A nanobody against a RelE family toxin

A phenylalanine on a helix, with lysines and arginines nearby and a strand alongside, marked the site on our target, a type II toxin-antitoxin system RelE family toxin from uncultured Tessaracoccus sp. Every structure and every effect on binding here was a computer's prediction, not a measurement.

The target: MAWTIEFTTKAAKAFRKLDKPVQRRIATFLRDVADGEPRRKGKPLKADLAGLWRWPVGDWRVVANLEDDVLLILVVDVDHRSRVYTQ

The starting nanobody: QVQLQESGGGLVQPGGSLRLSCSASGSINSDDPMGWYRQALGKQRELVANIMMDGILEYIDSVKGRFTISRDNAKNMVYLQMNSLKPEDTAVYFCNAQVPRDKYTPDTIDYWGQGTQVTVSS

The predicted pose of the binder on its target:
């Protein structure tokens, strides 16, 4: 049973700003997750608030709400994971 | 060069349904985003629904649960199934395609159809 993938407007804007190869890598990963079991390769978000999951895709992190009753992966955030600094 | 042609618009009663179709021809790939925008009289054009590579979807909140976008890559067709139509859905609906200028950058060229009128009247 395949899941549907949607982006919130905010996540869609962030996604469209990524280079095309990065977009394709994330989209391919999401399709693979949607065709199988989404939670298998992901982890609950640390501040777990009912249904939020995260997946690493290369240097990027994808965060989504999983709505099992309608088989929906709703992507709420895509961000770059390599930026770390202290001030 | 990309050409887009919409069809399926018309007059319906509130609660009714319509299916819009968009035929794409020219230099377009299945990975290129396609979608539907609408423009009501006196308002700016707004996104309705978008379908991106690998079937990734985007809807504005006011149409979620009522509208379904789908794509047939073999036929270069994009569809918008509109159910439970409301008077506020009345607008000219435009098909859009966002074709990359370069395969490595997010810079795109927007192509638009001529629009098809959808009127929902009580």
């Amino acid at each position: 049973m395949a899941w549907t993938i949607e982006f919130t407007t905010k996540a869609a804007k962030a996604f469209r700003k990524l280079d095309k190869p990065v977009q394709r890598r994330i989209a391919t990963f999401l399709r693979d997750v949607a065709d199988g079991e989404p939670r298998r390769k992901g982890k609950p978000l640390k501040a777990d608030l009912a249904g939020l999951w995260r997946w690493p895709v290369g240097d990027w992190r994808v965060v989504a709400n999983l709505e099992d009753d309608v088989l929906l992966i709703l992507v709420v955030d895509v961000d770059h994971r390599s930026r770390v600094y202290t001030q | 060069q990309v050409q887009l042609q919409e069809s399926g618009g018309g007059l319906v009663q509130p609660g009714g349904s319509l299916r819009l179709s968009c035929s794409a021809s020219g230099s377009i790939n299945s990975d290129d985003p396609m979608g539907w925008y609408r423009q009501a009289l006196g308002k700016q054009r707004e996104l309705v629904a978008n379908i991106m590579m690998d079937g990734i979807l985007e809807y504005i909140d006011s149409v979620k649960g009522r509208f379904t976008i789908s794509r047939d890559n073999a036929k270069n067709m994009v569809y918008l199934q509109m159910n439970s139509l409301k008077p506020e859905d009345t607008a000219v609906y435009f098909c859009n395609a966002q074709v990359p200028r370069d395969k490595y950058t997010p810079d795109t060229i927007d192509y638009w159809g001529q629009g098809t009128q959808v009127t929902v009247s009580s």

Numbering ran sequentially along each chain, with no antibody scheme. Each step made swaps in the nanobody and was compared with the template, meaning the best design so far.

We began with P106S, in CDR3, where the proline rested against target K17. Predicted binding after the swap was far stronger, and this became the template. The serine kept that contact and hydrogen-bonded to the K17 backbone, while binder Y104 left target P21 for a backbone hydrogen bond with target K20. A small polar residue probably let the loop settle against the exposed main chain.

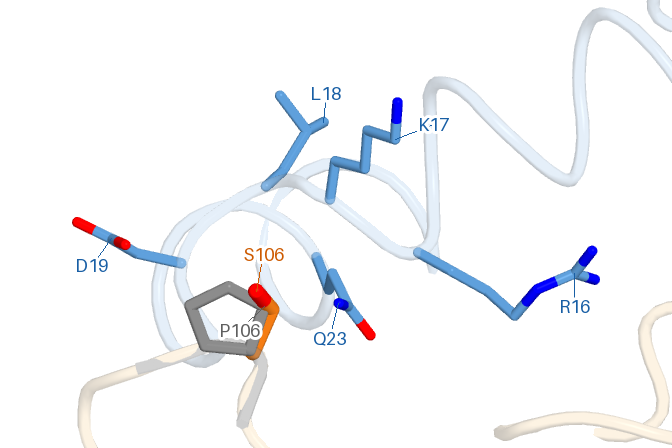
P106S near target K17 and D19, with the old side chain gray, the new one orange and target residues blue. These views use one predicted model apiece and draw its polar contacts as dashes; the discussion ignores those that don't recur across predictions.

Next came Y59W+S106V. Y59, in CDR2, lay against target E6, and S106 held its bond to K17. With these swaps, recognition was predicted to deteriorate sharply, and the model could not place the nanobody reliably. Valine lacks a hydroxyl and tryptophan adds bulk, so either could have been responsible.

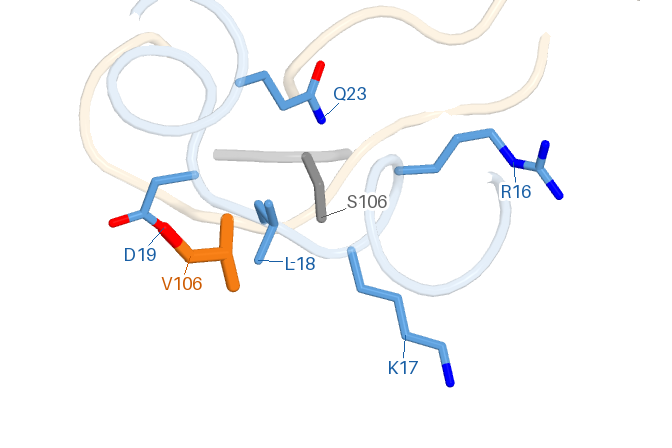
S106V beside target R16, K17 and D19.

T105I changed a CDR3 threonine that only grazed target D19 and K20. Checked in silico, it looked like a downgrade. The isoleucine brushed K20 alone, and neighboring Y104 lost its backbone bond, suggesting that even a lightly touching residue could help shape the loop.

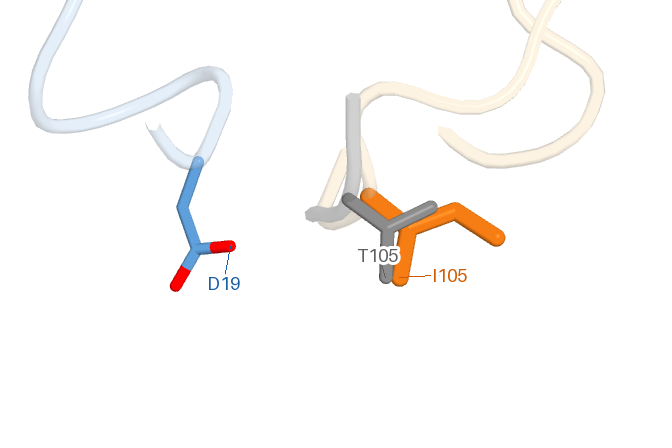
T105I beside target D19.

D54Y+I56D altered CDR2, where D54 made a backbone hydrogen bond to target R31 and I56 nestled against target I5, F7 and A27. For this variant, computed binding strength shrank greatly, with no dependable pose. Burying a charge in that greasy patch was a plausible cause, though the tyrosine may have contributed.

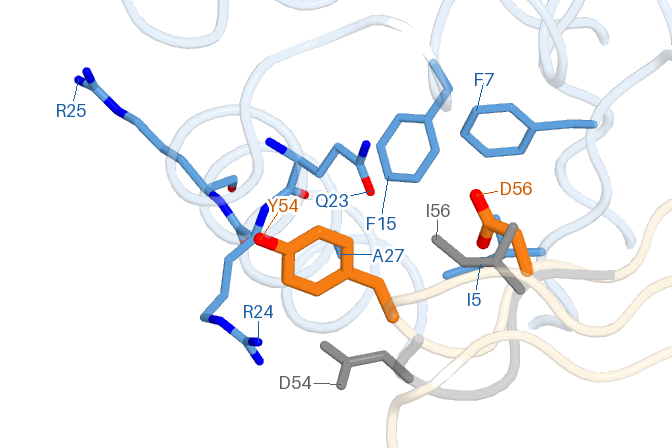
D54Y+I56D laid onto the earlier design's pose, near target I5, F7 and A27.

In L57I+Y59S, both old residues touched target E6, and L57 paired its backbone with target I5 and F7. Modelled binding afterward was far weaker. The isoleucine kept only the F7 bond, the serine made glancing contacts, and Y104 lost its bond, although binder M52 gained target F15. The strand pairing had apparently loosened, through either swap or both.

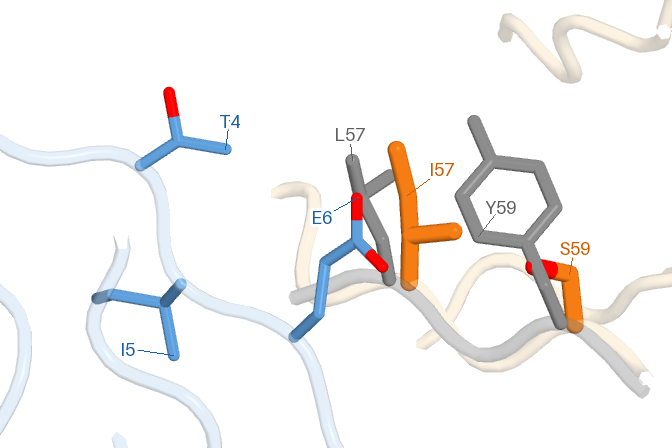
L57I+Y59S beside target T4, I5 and E6.

E58L replaced a CDR2 glutamate that leaned on target T9 and A12 and formed a salt bridge with target R16. Recognition was expected to deteriorate severely, and no credible complex emerged. Leucine offers bulk without charge, so the lost salt bridge was the likely reason.

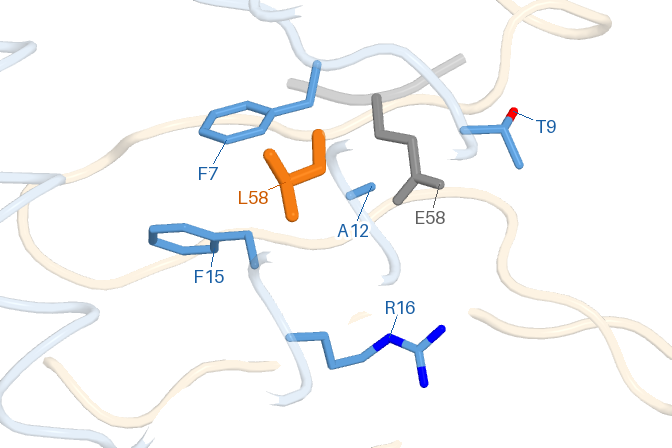
E58L near target T9, A12 and R16.

Y59D+T105E changed the tyrosine on target E6 and the threonine skimming target D19 and K20. In silico, this looked like a major downgrade, and the docking was uncertain. Each swap put an acid near a target acid, so either might have been repelled.

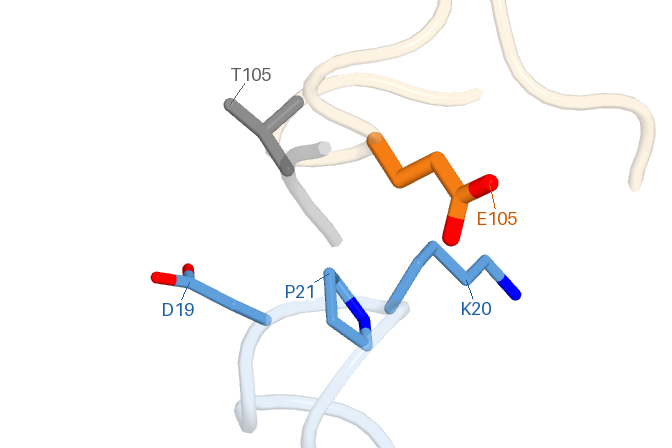
T105E laid onto the earlier design's pose, near target D19, K20 and P21.

I56L revisited the isoleucine against target I5, F7 and A27. For this variant, predicted binding strength persisted at about the same level, and the template stayed. Leucine kept those partners and added F15, while binder M52 gained target F15 and R16. The patch seemed to accept either aliphatic shape, and extra contacts brought no clear benefit.

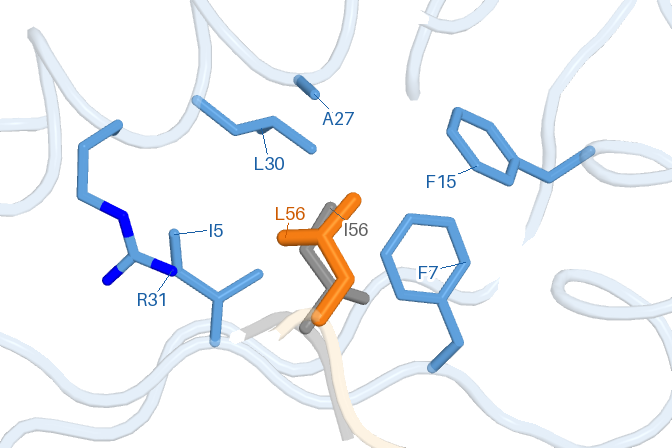
I56L among target I5, F7, F15 and A27.

Q98E+S106N involved two CDR3 residues, one just reaching target R16 and the other bonded to target K17. Binding after these swaps was computed to be far weaker, with no trustworthy pose. Asparagine may have been too large for the serine's place, but its effect could not be separated from the glutamate's.

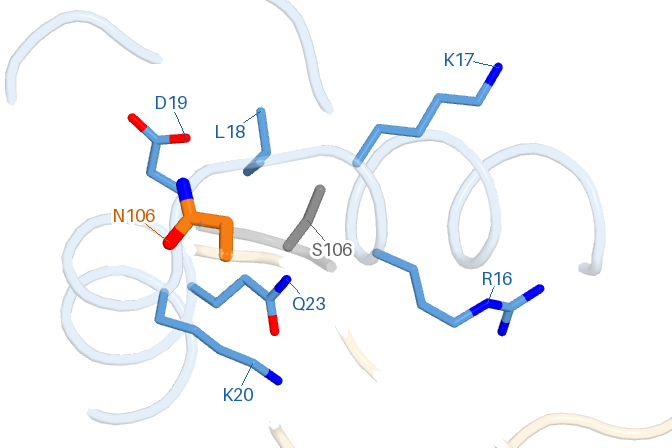
S106N laid onto the earlier design's pose, near target K17 and D19.

L57K+S106K put lysines in place of the strand-pairing leucine and the serine on target K17. Recognition was forecast to deteriorate greatly. The strand bonds survived, K106 formed a salt bridge with target D19, and binder D32 and M52 gained target K20 and F15. However, the bond to K17 vanished, and binder P100 and Y104 lost their holds on K20. New salt bridges apparently could not make up for an unseated CDR3.

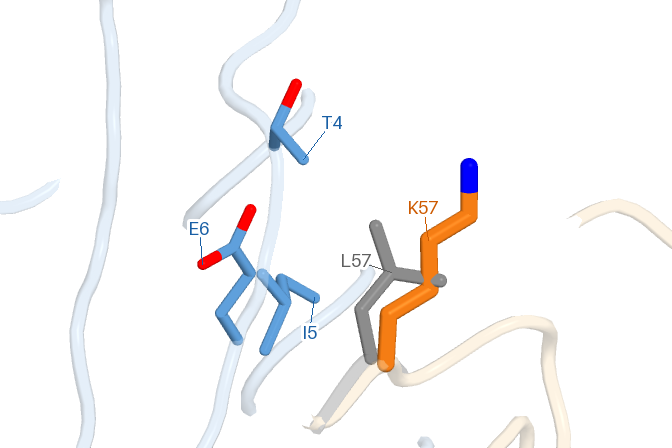
L57K beside target T4, I5 and E6.

Then came D31E+G55D. Binder D31, in CDR1, had a salt bridge with target R24, and G55, in CDR2, lay only faintly against target I5 and R31. Checked in silico, the pair looked like an upgrade, and it became the template. E31 kept the bridge and also lay along R24. D55 formed a salt bridge with R31, as did binder D54, whose backbone bond to it gave way to one from M53. Binder M52 gained target F15 too. Acids seemed to suit these arginines, though neither swap was tested alone.

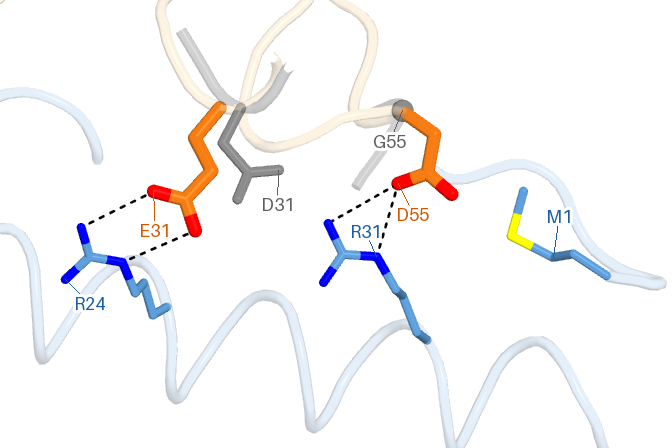
D31E+G55D with target R24 and R31.

N50H+L57E changed a CDR2 asparagine at the fringe of target R16 and the leucine lying on target E6. For this variant, predicted binding strength shrank drastically, and the pose was unresolved. Glutamate might have repelled E6, or histidine might have crowded R16.

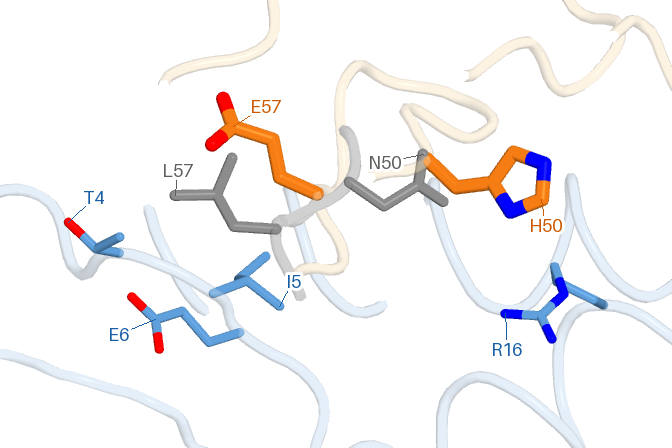
N50H+L57E near target E6 and R16.

N50I+E58D changed that same asparagine and the glutamate bridging to target R16. Modelled binding afterward was far weaker, again without a reliable complex. Aspartate kept the charge but perhaps lacked the reach, although the isoleucine could equally have been the cause.

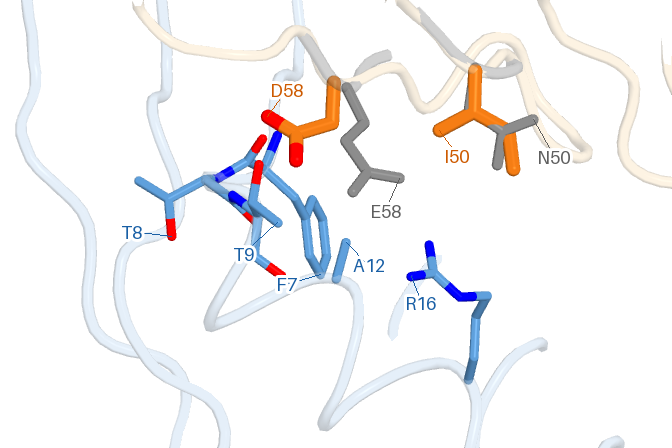
N50I+E58D laid onto the earlier design's pose, near target T9, A12 and R16.

D54P+Y59W replaced an aspartate paired with target R31 and the tyrosine on target E6. Recognition was predicted to deteriorate steeply, and the nanobody's placement was doubtful. Proline removes the charge and constrains the backbone, but the tryptophan had also appeared in an earlier losing pair, so the blame remained open.

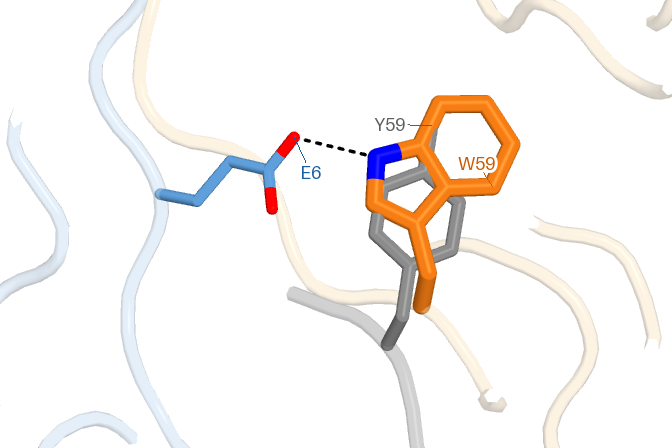
Y59W beside target E6.

M52F changed a CDR2 methionine that touched target A12, F15 and R16. In silico, it looked like an upgrade, and it became the template. The ring gave up A12 and R16 to sit against target F7 and F15, and binder D32 regained a salt bridge with target K20. A rigid aromatic probably fitted the two phenylalanines better than a flexible chain had.

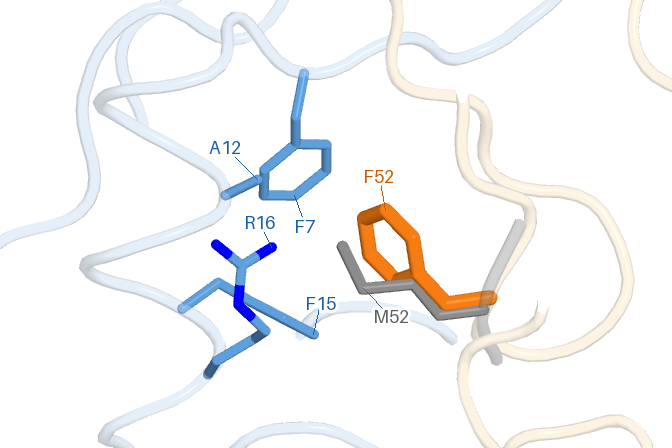
M52F among target F7, A12, F15 and R16.

E58L+Y104W altered the glutamate on target R16 and the CDR3 tyrosine whose backbone bonded to target K20. For this variant, computed binding strength shrank greatly, leaving no convincing pose. E58L had done as much alone, so this said little about the tryptophan.

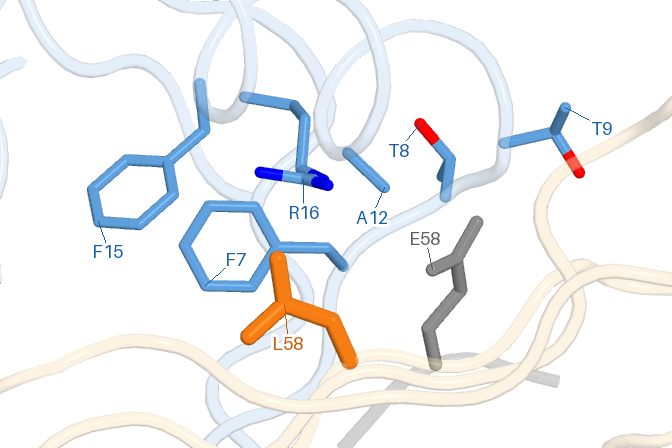
E58L near target T9, A12 and R16.

M53K replaced a CDR2 methionine that spanned target F15, Q23, R24 and A27 and made a backbone bond to target R31. Predicted binding after the swap was far weaker. Lysine kept only R24 and A27. Binder D55 lost its salt bridge and E58 lost target T9, although F52 picked up target A12. A positive charge was probably unwelcome in a partly greasy site flanked by arginines.

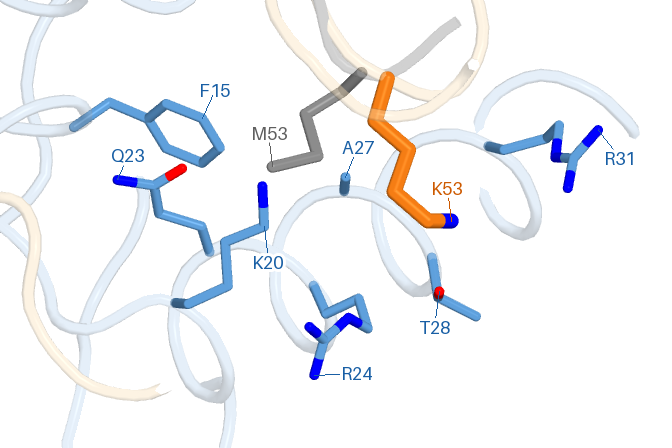
M53K among target F15, R24, A27 and R31.

The best design overall therefore carried D31E+M52F+G55D+P106S. It was predicted to bind far better than the start, with a confidently modelled interface that also included a salt bridge from framework K64 to target E6.

Its sequence: QVQLQESGGGLVQPGGSLRLSCSASGSINSEDPMGWYRQALGKQRELVANIFMDDILEYIDSVKGRFTISRDNAKNMVYLQMNSLKPEDTAVYFCNAQVPRDKYTSDTIDYWGQGTQVTVSS

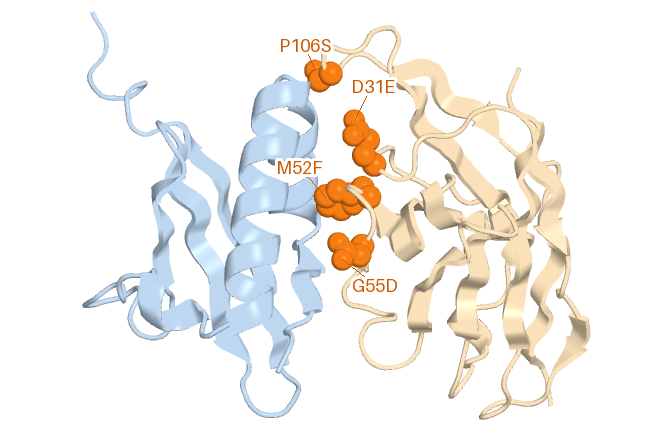
The final complex, with the target pale blue, the binder pale orange and side chains that differ from the start as orange spheres.

So what did this target want? The predictions favored a hydrophobic center in CDR2, facing target I5, F7, F15 and A27: phenylalanine at binder position 52, methionine at 53, and isoleucine or leucine at 56. Beside it, they favored backbone pairing through L57, with Y59 against target E6, although those two were only ever changed alongside another swap.

Around that center, they favored acids facing the target's basic residues: binder E31 for R24, D32 for K20, D54 and D55 for R31, and especially E58 for R16. In CDR3, they favored serine at 106 and threonine at 105, with S106 and Y104 bonded to the target's backbone. The clearest things to avoid were lysine at 53, leucine at 58 and isoleucine at 105. More tentatively, the predictions argued against burying an acid at 56, placing acids beside target E6 or D19, and putting anything bulkier than serine at 106.